Mutational series of a nanobody against a Roadblock/LAMTOR2 domain-containing protein

The target was a Roadblock/LAMTOR2 domain-containing protein from Sorangium.

Target sequence: MKPQQAPTDVPRDAVGRCLEEAAQGSGVRAVALAGEQGTLLGGAGGEEDLALLAALGAGCADRIAGYAELDELVDVVSGGDDFYATRLTVCDRTFYLASIGARIPRQHKVAAELGKILAPVLSA

Starting nanobody, numbered sequentially: QLQLVESGGGLVQAGGSMRLSCAASGTIINSLMGWHRQAPGKQRELVAKILVTHPFYDDSVKGRFTISRDNTKNTVYLQMNSLKVEDTAVYYCAALVFADGYSRYWGQGTQVTVSS

In silico complex, binder last:
């Protein structure tokens, strides 16, 4: 029997709180941070599927217009509301930030705060 | 390079069931995985797709087909029930991998033939 690595090695609660604070007063309904391969690293929002939101962030961030086959999934996660995805560089690594309702404001500040949170895991 | 290998196709009677498998040579956990089909004389068309655990189906197969995945085996499945002659086609597994700069990969296809 192999012990499994706990997903809590990623500080998901801290990432989620950072994103929730950044979203205050902005109209954001949900937000997710995705790793380079689309894995959910943390997020905030009501009943939205944050794992799907993160994967779509990775799938859509580098394109102005998505592939048609992603559009249906974006509609599912957003419920028809506005969807935003952007690439962030944190500690010289690529991450994706996805949100529903509005864009996350002050993304340079968000990236800096995420850097403090993620540096211990990224340097290990 | 991700490689995809389909299996499970063959001959089945109308009303019957069949399960297709697609084995991937690497992780598919956050890739958009799908099944497409191409009937003789027709364009290749989407059958079903799945991202993370969220499936989407073409209307022609909704309620009859189920896409699923086993990430520990890097395998995607298509369970096909209540098969119709119109489902006869070559079925292709497809992957859209975001980490590879939106690289799309296709399997070689597996023939499904539904006899009346």

All structures and outcomes described here come from computational predictions, and none was measured.

Step 1, L51I/L96W, was predicted to weaken binding relative to the starting design. In the binder's CDR2, Leu51 had rested against the target's helical residues Leu52, Ala55, Leu56 and Leu73, whereas isoleucine no longer reached target Leu56. In CDR3, Leu96 had packed against target Tyr67, but tryptophan only grazed Tyr67 and Glu69. Poorer packing at either position could have been responsible.

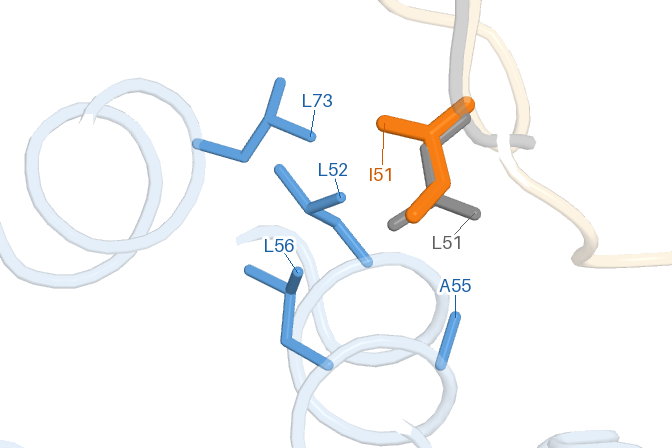
L51I among target Leu52, Ala55, Leu56 and Leu73, with the old side chain in gray, the new one in orange and target residues in blue. Here and below, any dashes link polar atoms that lie close in one sampled model; the text counts only contacts that most of the models share.

In step 2, F98R/Y102I was predicted to impair binding severely. In the starting CDR3, Phe98 covered target Ala58, Gly59 and Leu70, while Tyr102 hydrogen-bonded to the backbone of target Gly59 and lay against Arg63 and Tyr67. The variant could not be placed reliably on the target. A charge on that nonpolar patch was a plausible cause, although the two mutations were not separated.

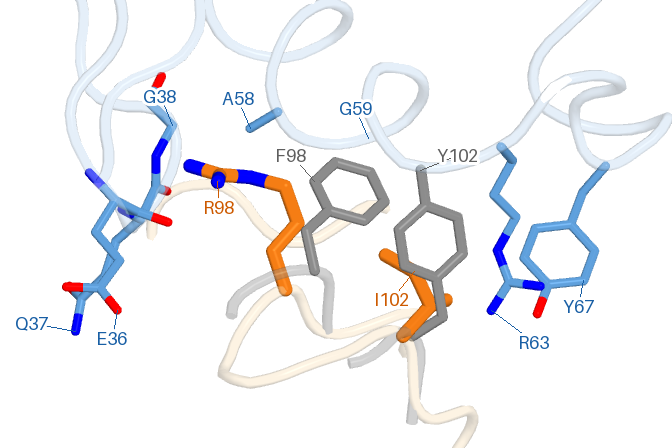
F98R/Y102I laid onto the earlier design's pose, near target Glu36, Gln37, Gly38, Ala58, Gly59, Arg63 and Tyr67.

Step 3 combined F56K/Y102F and was predicted to weaken binding. It put a charge where binder Phe56 had leaned on target Glu72, and it removed the hydroxyl of binder Tyr102. Again no dependable binding geometry emerged, so new contacts could not account for the result.

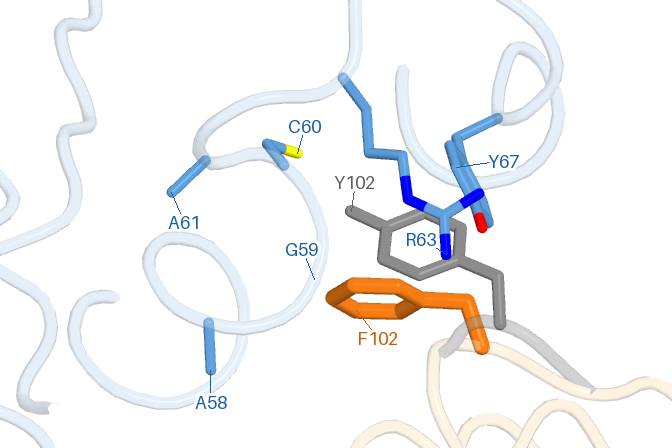
Y102F beside target Ala58, Gly59, Cys60, Ala61, Arg63 and Tyr67.

The CDR1 mutation L32R, in step 4, was predicted to weaken binding greatly. Binder Leu32 had packed against target Glu69. Arginine might in principle pair with that glutamate, but the model found no trustworthy arrangement of the complex, suggesting that a long, charged side chain fitted poorly here.

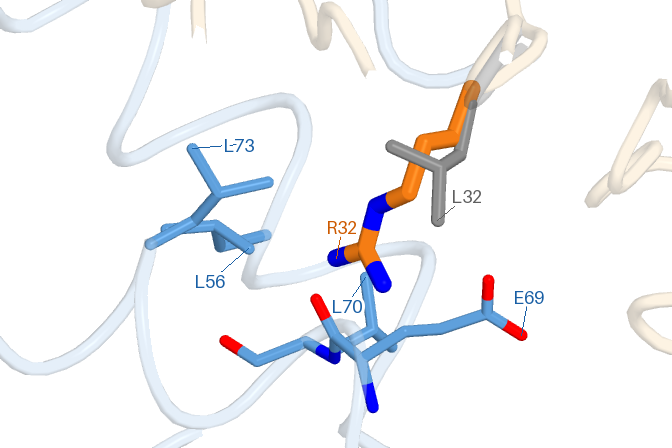
L32R superimposed on the earlier design's pose, with target Leu56, Glu69, Leu70 and Leu73.

In step 5, D100P was predicted to improve binding, and this variant replaced the start as the best design so far. Neither aspartate nor proline at this CDR3 position touched the target consistently. The neighbouring binder Ala99 gained contact with target Glu36, while binder Asn30 and Tyr102 lost their packing against target Gln37 and Arg63, respectively. Proline restricts the backbone and may have adjusted the loop in this particular sequence, but direct contacts did not explain the gain.

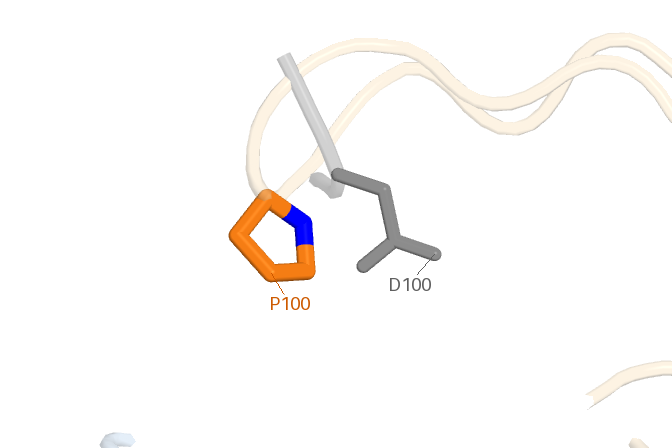
D100P, with no target residue close enough to be drawn.

Step 6 added L51V to the Pro100 design and was predicted to impair binding. Valine kept target Leu73 but lost target Leu52, Ala55 and Leu56. Although still hydrophobic, it appeared too short to span the helical surface that leucine had covered.

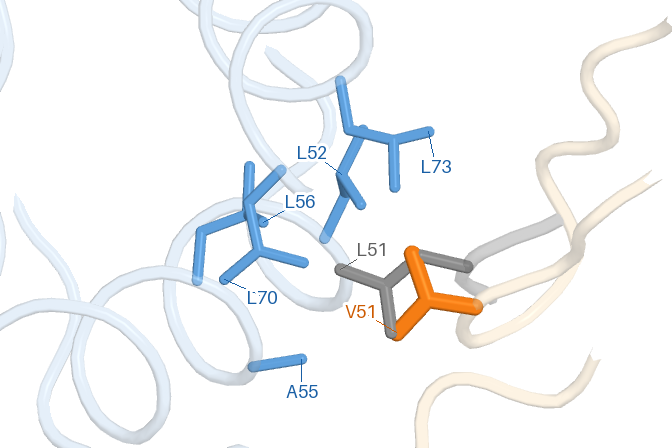
L51V with target Leu52, Ala55, Leu56, Leu70 and Leu73.

For V52E/L96W, in step 7, the prediction was much weaker binding. Binder Val52 had sat against target Ala51, and glutamate lay against Ala55 instead. Binder Leu96, which by now only brushed target Glu69, became a tryptophan touching Gly66, Tyr67 and Glu69, while binder Tyr102 lost its hold on target Gly59. A carboxylate on a nonpolar surface, a CDR3 displaced by the bulky ring, or both may have outweighed the added packing.

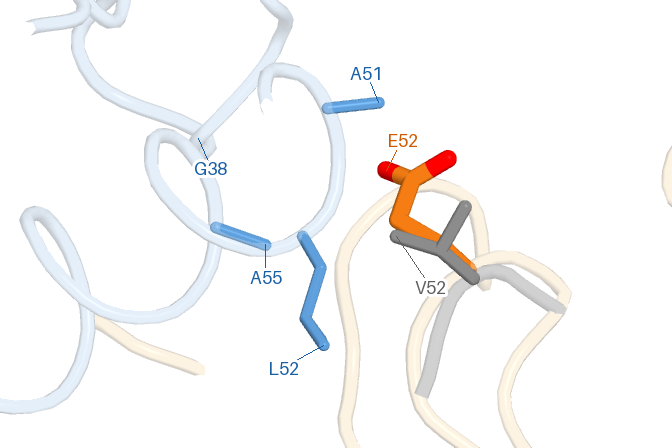
V52E near target Gly38, Ala51, Leu52 and Ala55.

Step 8, F98Y, was predicted to weaken binding. Tyrosine retained target Ala58 and Gly59 and reached Ala55, but lost Leu70. The hydrogen bond from binder Tyr102 to target Gly59 also disappeared. Accommodating a polar hydroxyl probably shifted the ring away from its hydrophobic partner.

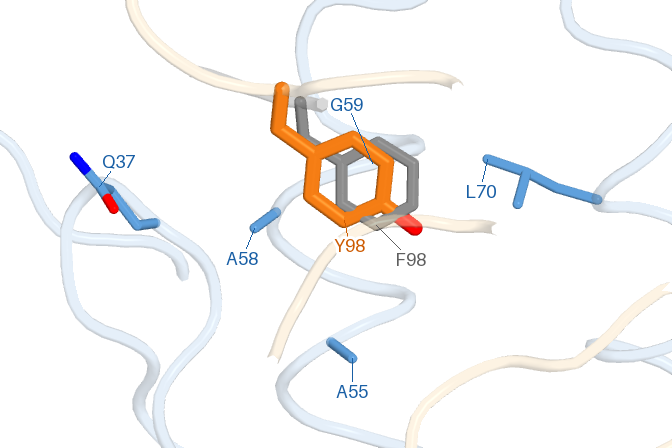
F98Y with target Gln37, Ala55, Ala58, Gly59 and Leu70.

The charge-conserving pair K49R/R104K, in step 9, was predicted to impair binding. Both salt bridges survived, from binder position 49 to target Glu72 and from binder position 104 to target Glu69. However, Arg49 lacked the lysine's hydrogen bond to the Glu69 backbone, and other contacts lapsed, including that of binder Leu32 with target Leu70. Side-chain geometry therefore seemed to matter beyond charge at one or both positions.

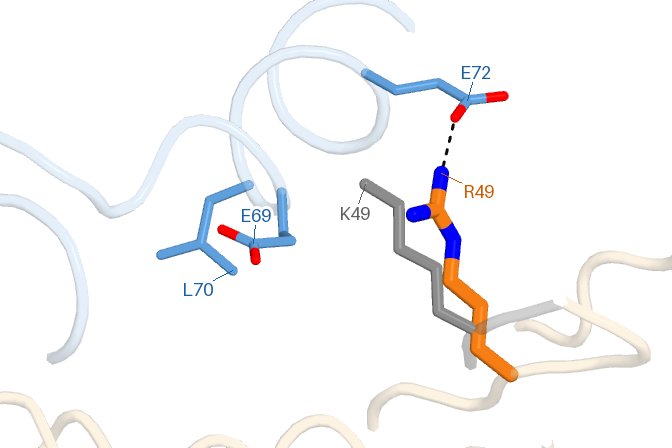
K49R beside target Glu69, Leu70 and Glu72.

In step 10, V52S was predicted to weaken binding. Where valine had packed against target Ala51, serine made only glancing contact with target Ala51 and Leu52. A small polar side chain presumably covered this nonpolar stretch of helix less well.

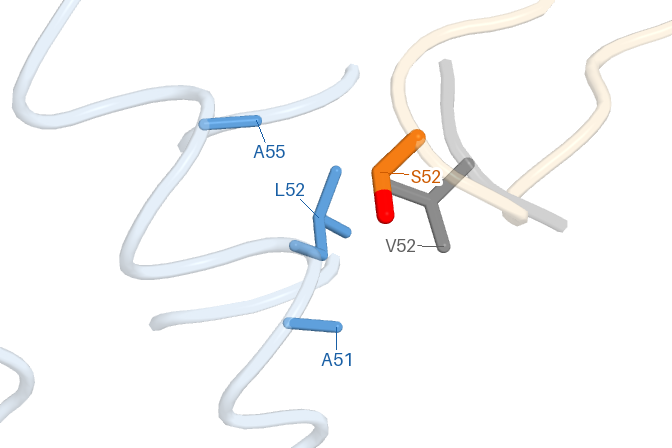
V52S near target Ala51, Leu52 and Ala55.

Step 11, Y102W, left predicted binding essentially unchanged and was not retained. Binder Tyr102 had hydrogen-bonded to the backbone of target Ala58 and Gly59 and packed against Gly59 and Tyr67. Tryptophan lay against target Gly66 instead, and binder Ala99 gained contact with target Tyr96. Either the hydrogen bonds contributed little or the new packing made up for them.

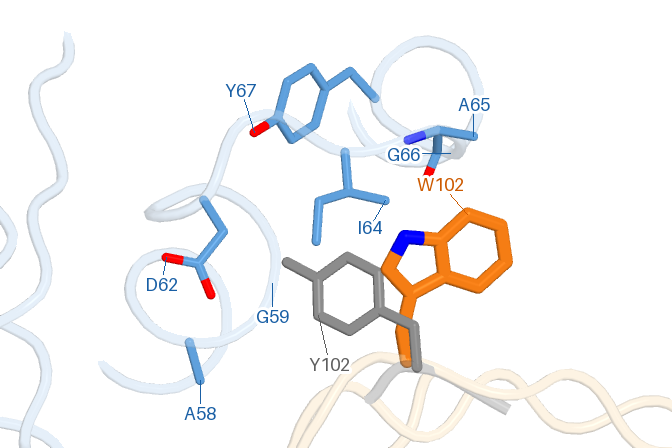
Y102W with target Ala58, Gly59, Asp62, Ile64, Ala65, Gly66 and Tyr67.

With F56Y/L96H, in step 12, binding was predicted to weaken. Binder Tyr56 touched target Glu72 as phenylalanine had, and binder His96 settled against target Glu69, which leucine had only skimmed. Both mutations added polarity, but no contact was lost, and the contacts offered no clear explanation.

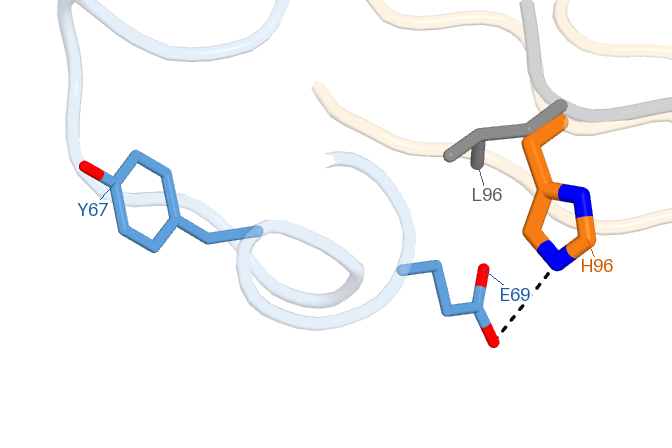
L96H beside target Tyr67 and Glu69.

Step 13 tested L51I alone, which was predicted to impair binding. Isoleucine kept target Ala55 and Leu73 but lost target Leu52 and Leu56. Together with the valine result, this suggested that side chains branched next to the backbone could not match leucine's reach across the site, even at equal size.

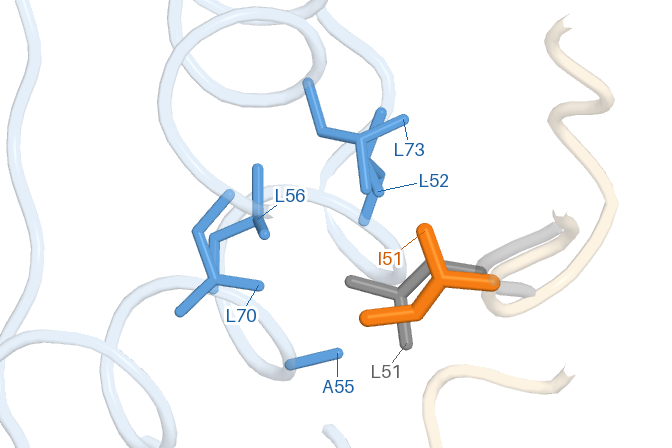
L51I with target Leu52, Ala55, Leu56, Leu70 and Leu73.

In step 14, F98S was predicted to weaken binding sharply. Serine touched only target Ala58, giving up Gly59 and Leu70. Removing the large nonpolar side chain probably left a central part of the interface unfilled.

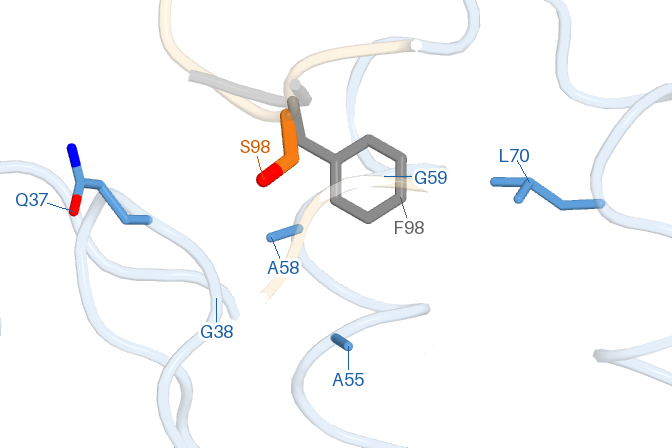
F98S near target Gln37, Gly38, Ala55, Ala58, Gly59 and Leu70.

Step 15, F56L, was predicted to strengthen binding. The new binder leucine kept the contact with target Glu72 and also reached target Leu73, with no changes elsewhere. A flexible aliphatic side chain may have fitted this helix better than a flat ring. F56L joined D100P in the best design so far.

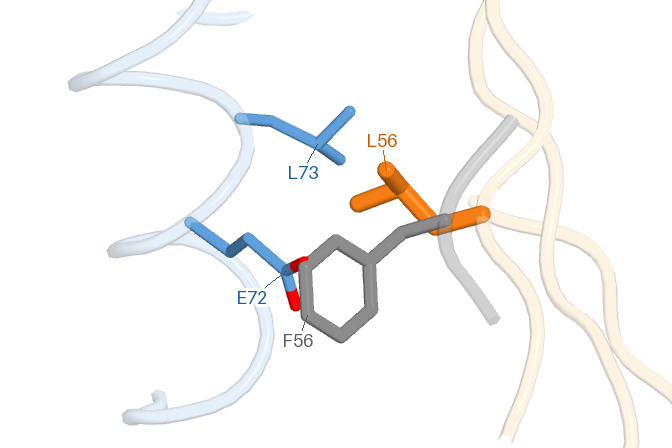
F56L beside target Glu72 and Leu73.

F98L, in step 16, was predicted to leave binding about the same, and Phe98 was kept. Leucine lost target Ala58 but held Gly59 and Leu70, while binder Ala99 exchanged target Glu36 for Tyr96. Because tyrosine and serine had both lost Leu70, nonpolar packing against that residue appeared more important than aromaticity.

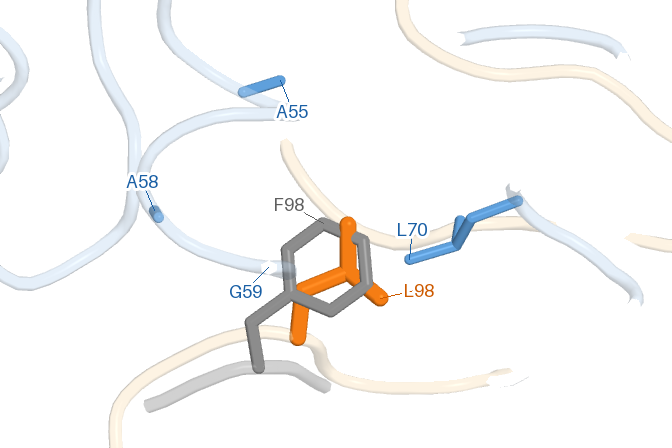
F98L with target Ala55, Ala58, Gly59 and Leu70.

In step 17, V52L/A99G was predicted to improve binding, and both mutations were carried forward. The longer binder Leu52 kept target Ala51 and extended to target Leu52. Binder Ala99 had packed against target Glu36, whereas glycine only brushed Glu36, Ala58 and Tyr96. Binder Pro100 now met target Glu36, and binder Phe98 gained target Ala55. Wider hydrophobic coverage, a resettled CDR3, or both could have produced the gain.

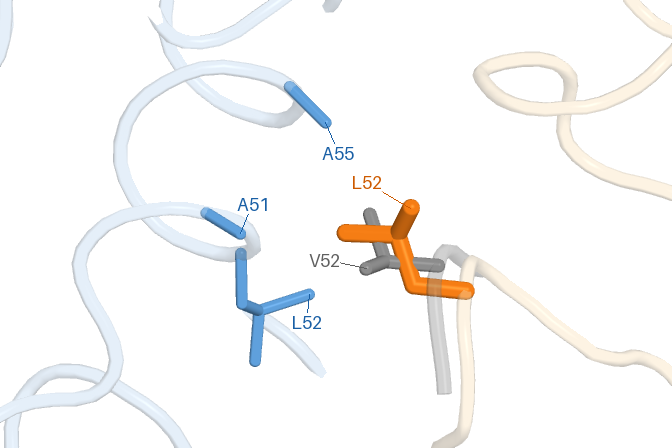
V52L near target Ala51, Leu52 and Ala55.

Step 18, the reversion P100D, made no appreciable difference to predicted binding, so proline stayed. Pro100 had rested against target Glu36 and Thr94. Aspartate formed a salt bridge with target Arg87 and a backbone hydrogen bond to target Tyr96, but lay close to the like charge of Glu36. These effects may have offset one another, and the contrast with step 5 suggested that proline's advantage depended on the surrounding sequence.

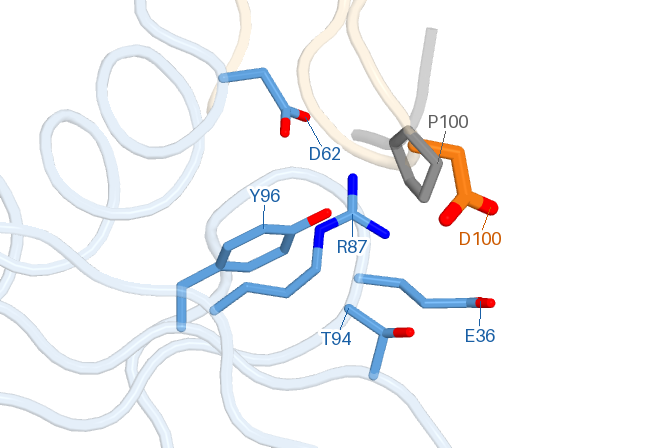
P100D with target Glu36, Asp62, Arg87, Thr94 and Tyr96.

The best design overall was that of step 17, carrying V52L/F56L/A99G/D100P. Its interface was modelled with confidence, and it was predicted to bind far better than the starting design.

Final sequence: QLQLVESGGGLVQAGGSMRLSCAASGTIINSLMGWHRQAPGKQRELVAKILLTHPLYDDSVKGRFTISRDNTKNTVYLQMNSLKVEDTAVYYCAALVFGPGYSRYWGQGTQVTVSS

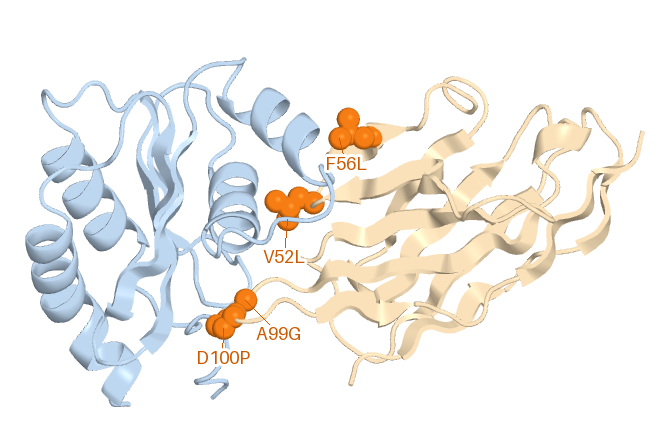
The whole final complex, with the target in pale blue, the binder in pale orange and the side chains that differ from the start as orange spheres.

Overall, the predictions favored a binder that covered the target's helices with well-fitted nonpolar side chains. In CDR2, this meant leucine at position 51, spanning target Leu52, Ala55, Leu56 and Leu73, a hydrophobic residue at position 52 against target Ala51, and leucine at position 56 against target Glu72 and Leu73. In CDR3, it meant phenylalanine or leucine at position 98, reaching target Gly59 and Leu70, with tyrosine or tryptophan serving about equally at 102. Binder Gly99 was favored in combination with binder Leu52, and in that setting position 100 accepted proline or aspartate.

Around this core, the best design kept hydrogen bonds from binder Asn30, Lys49 and His54 to target Thr39, the Glu69 backbone and Asp49, respectively, and a salt bridge from binder Arg104 to target Glu69. On the binder, the predictions disfavored isoleucine or valine at 51, serine at 52, serine or tyrosine at 98, and arginine at 32. Charged residues at 52, 56 or 98, tyrosine at 56, tryptophan or histidine at 96, isoleucine or phenylalanine at 102, and the exchange of lysine and arginine at 49 and 104 also fared poorly, although each was tested only alongside another mutation.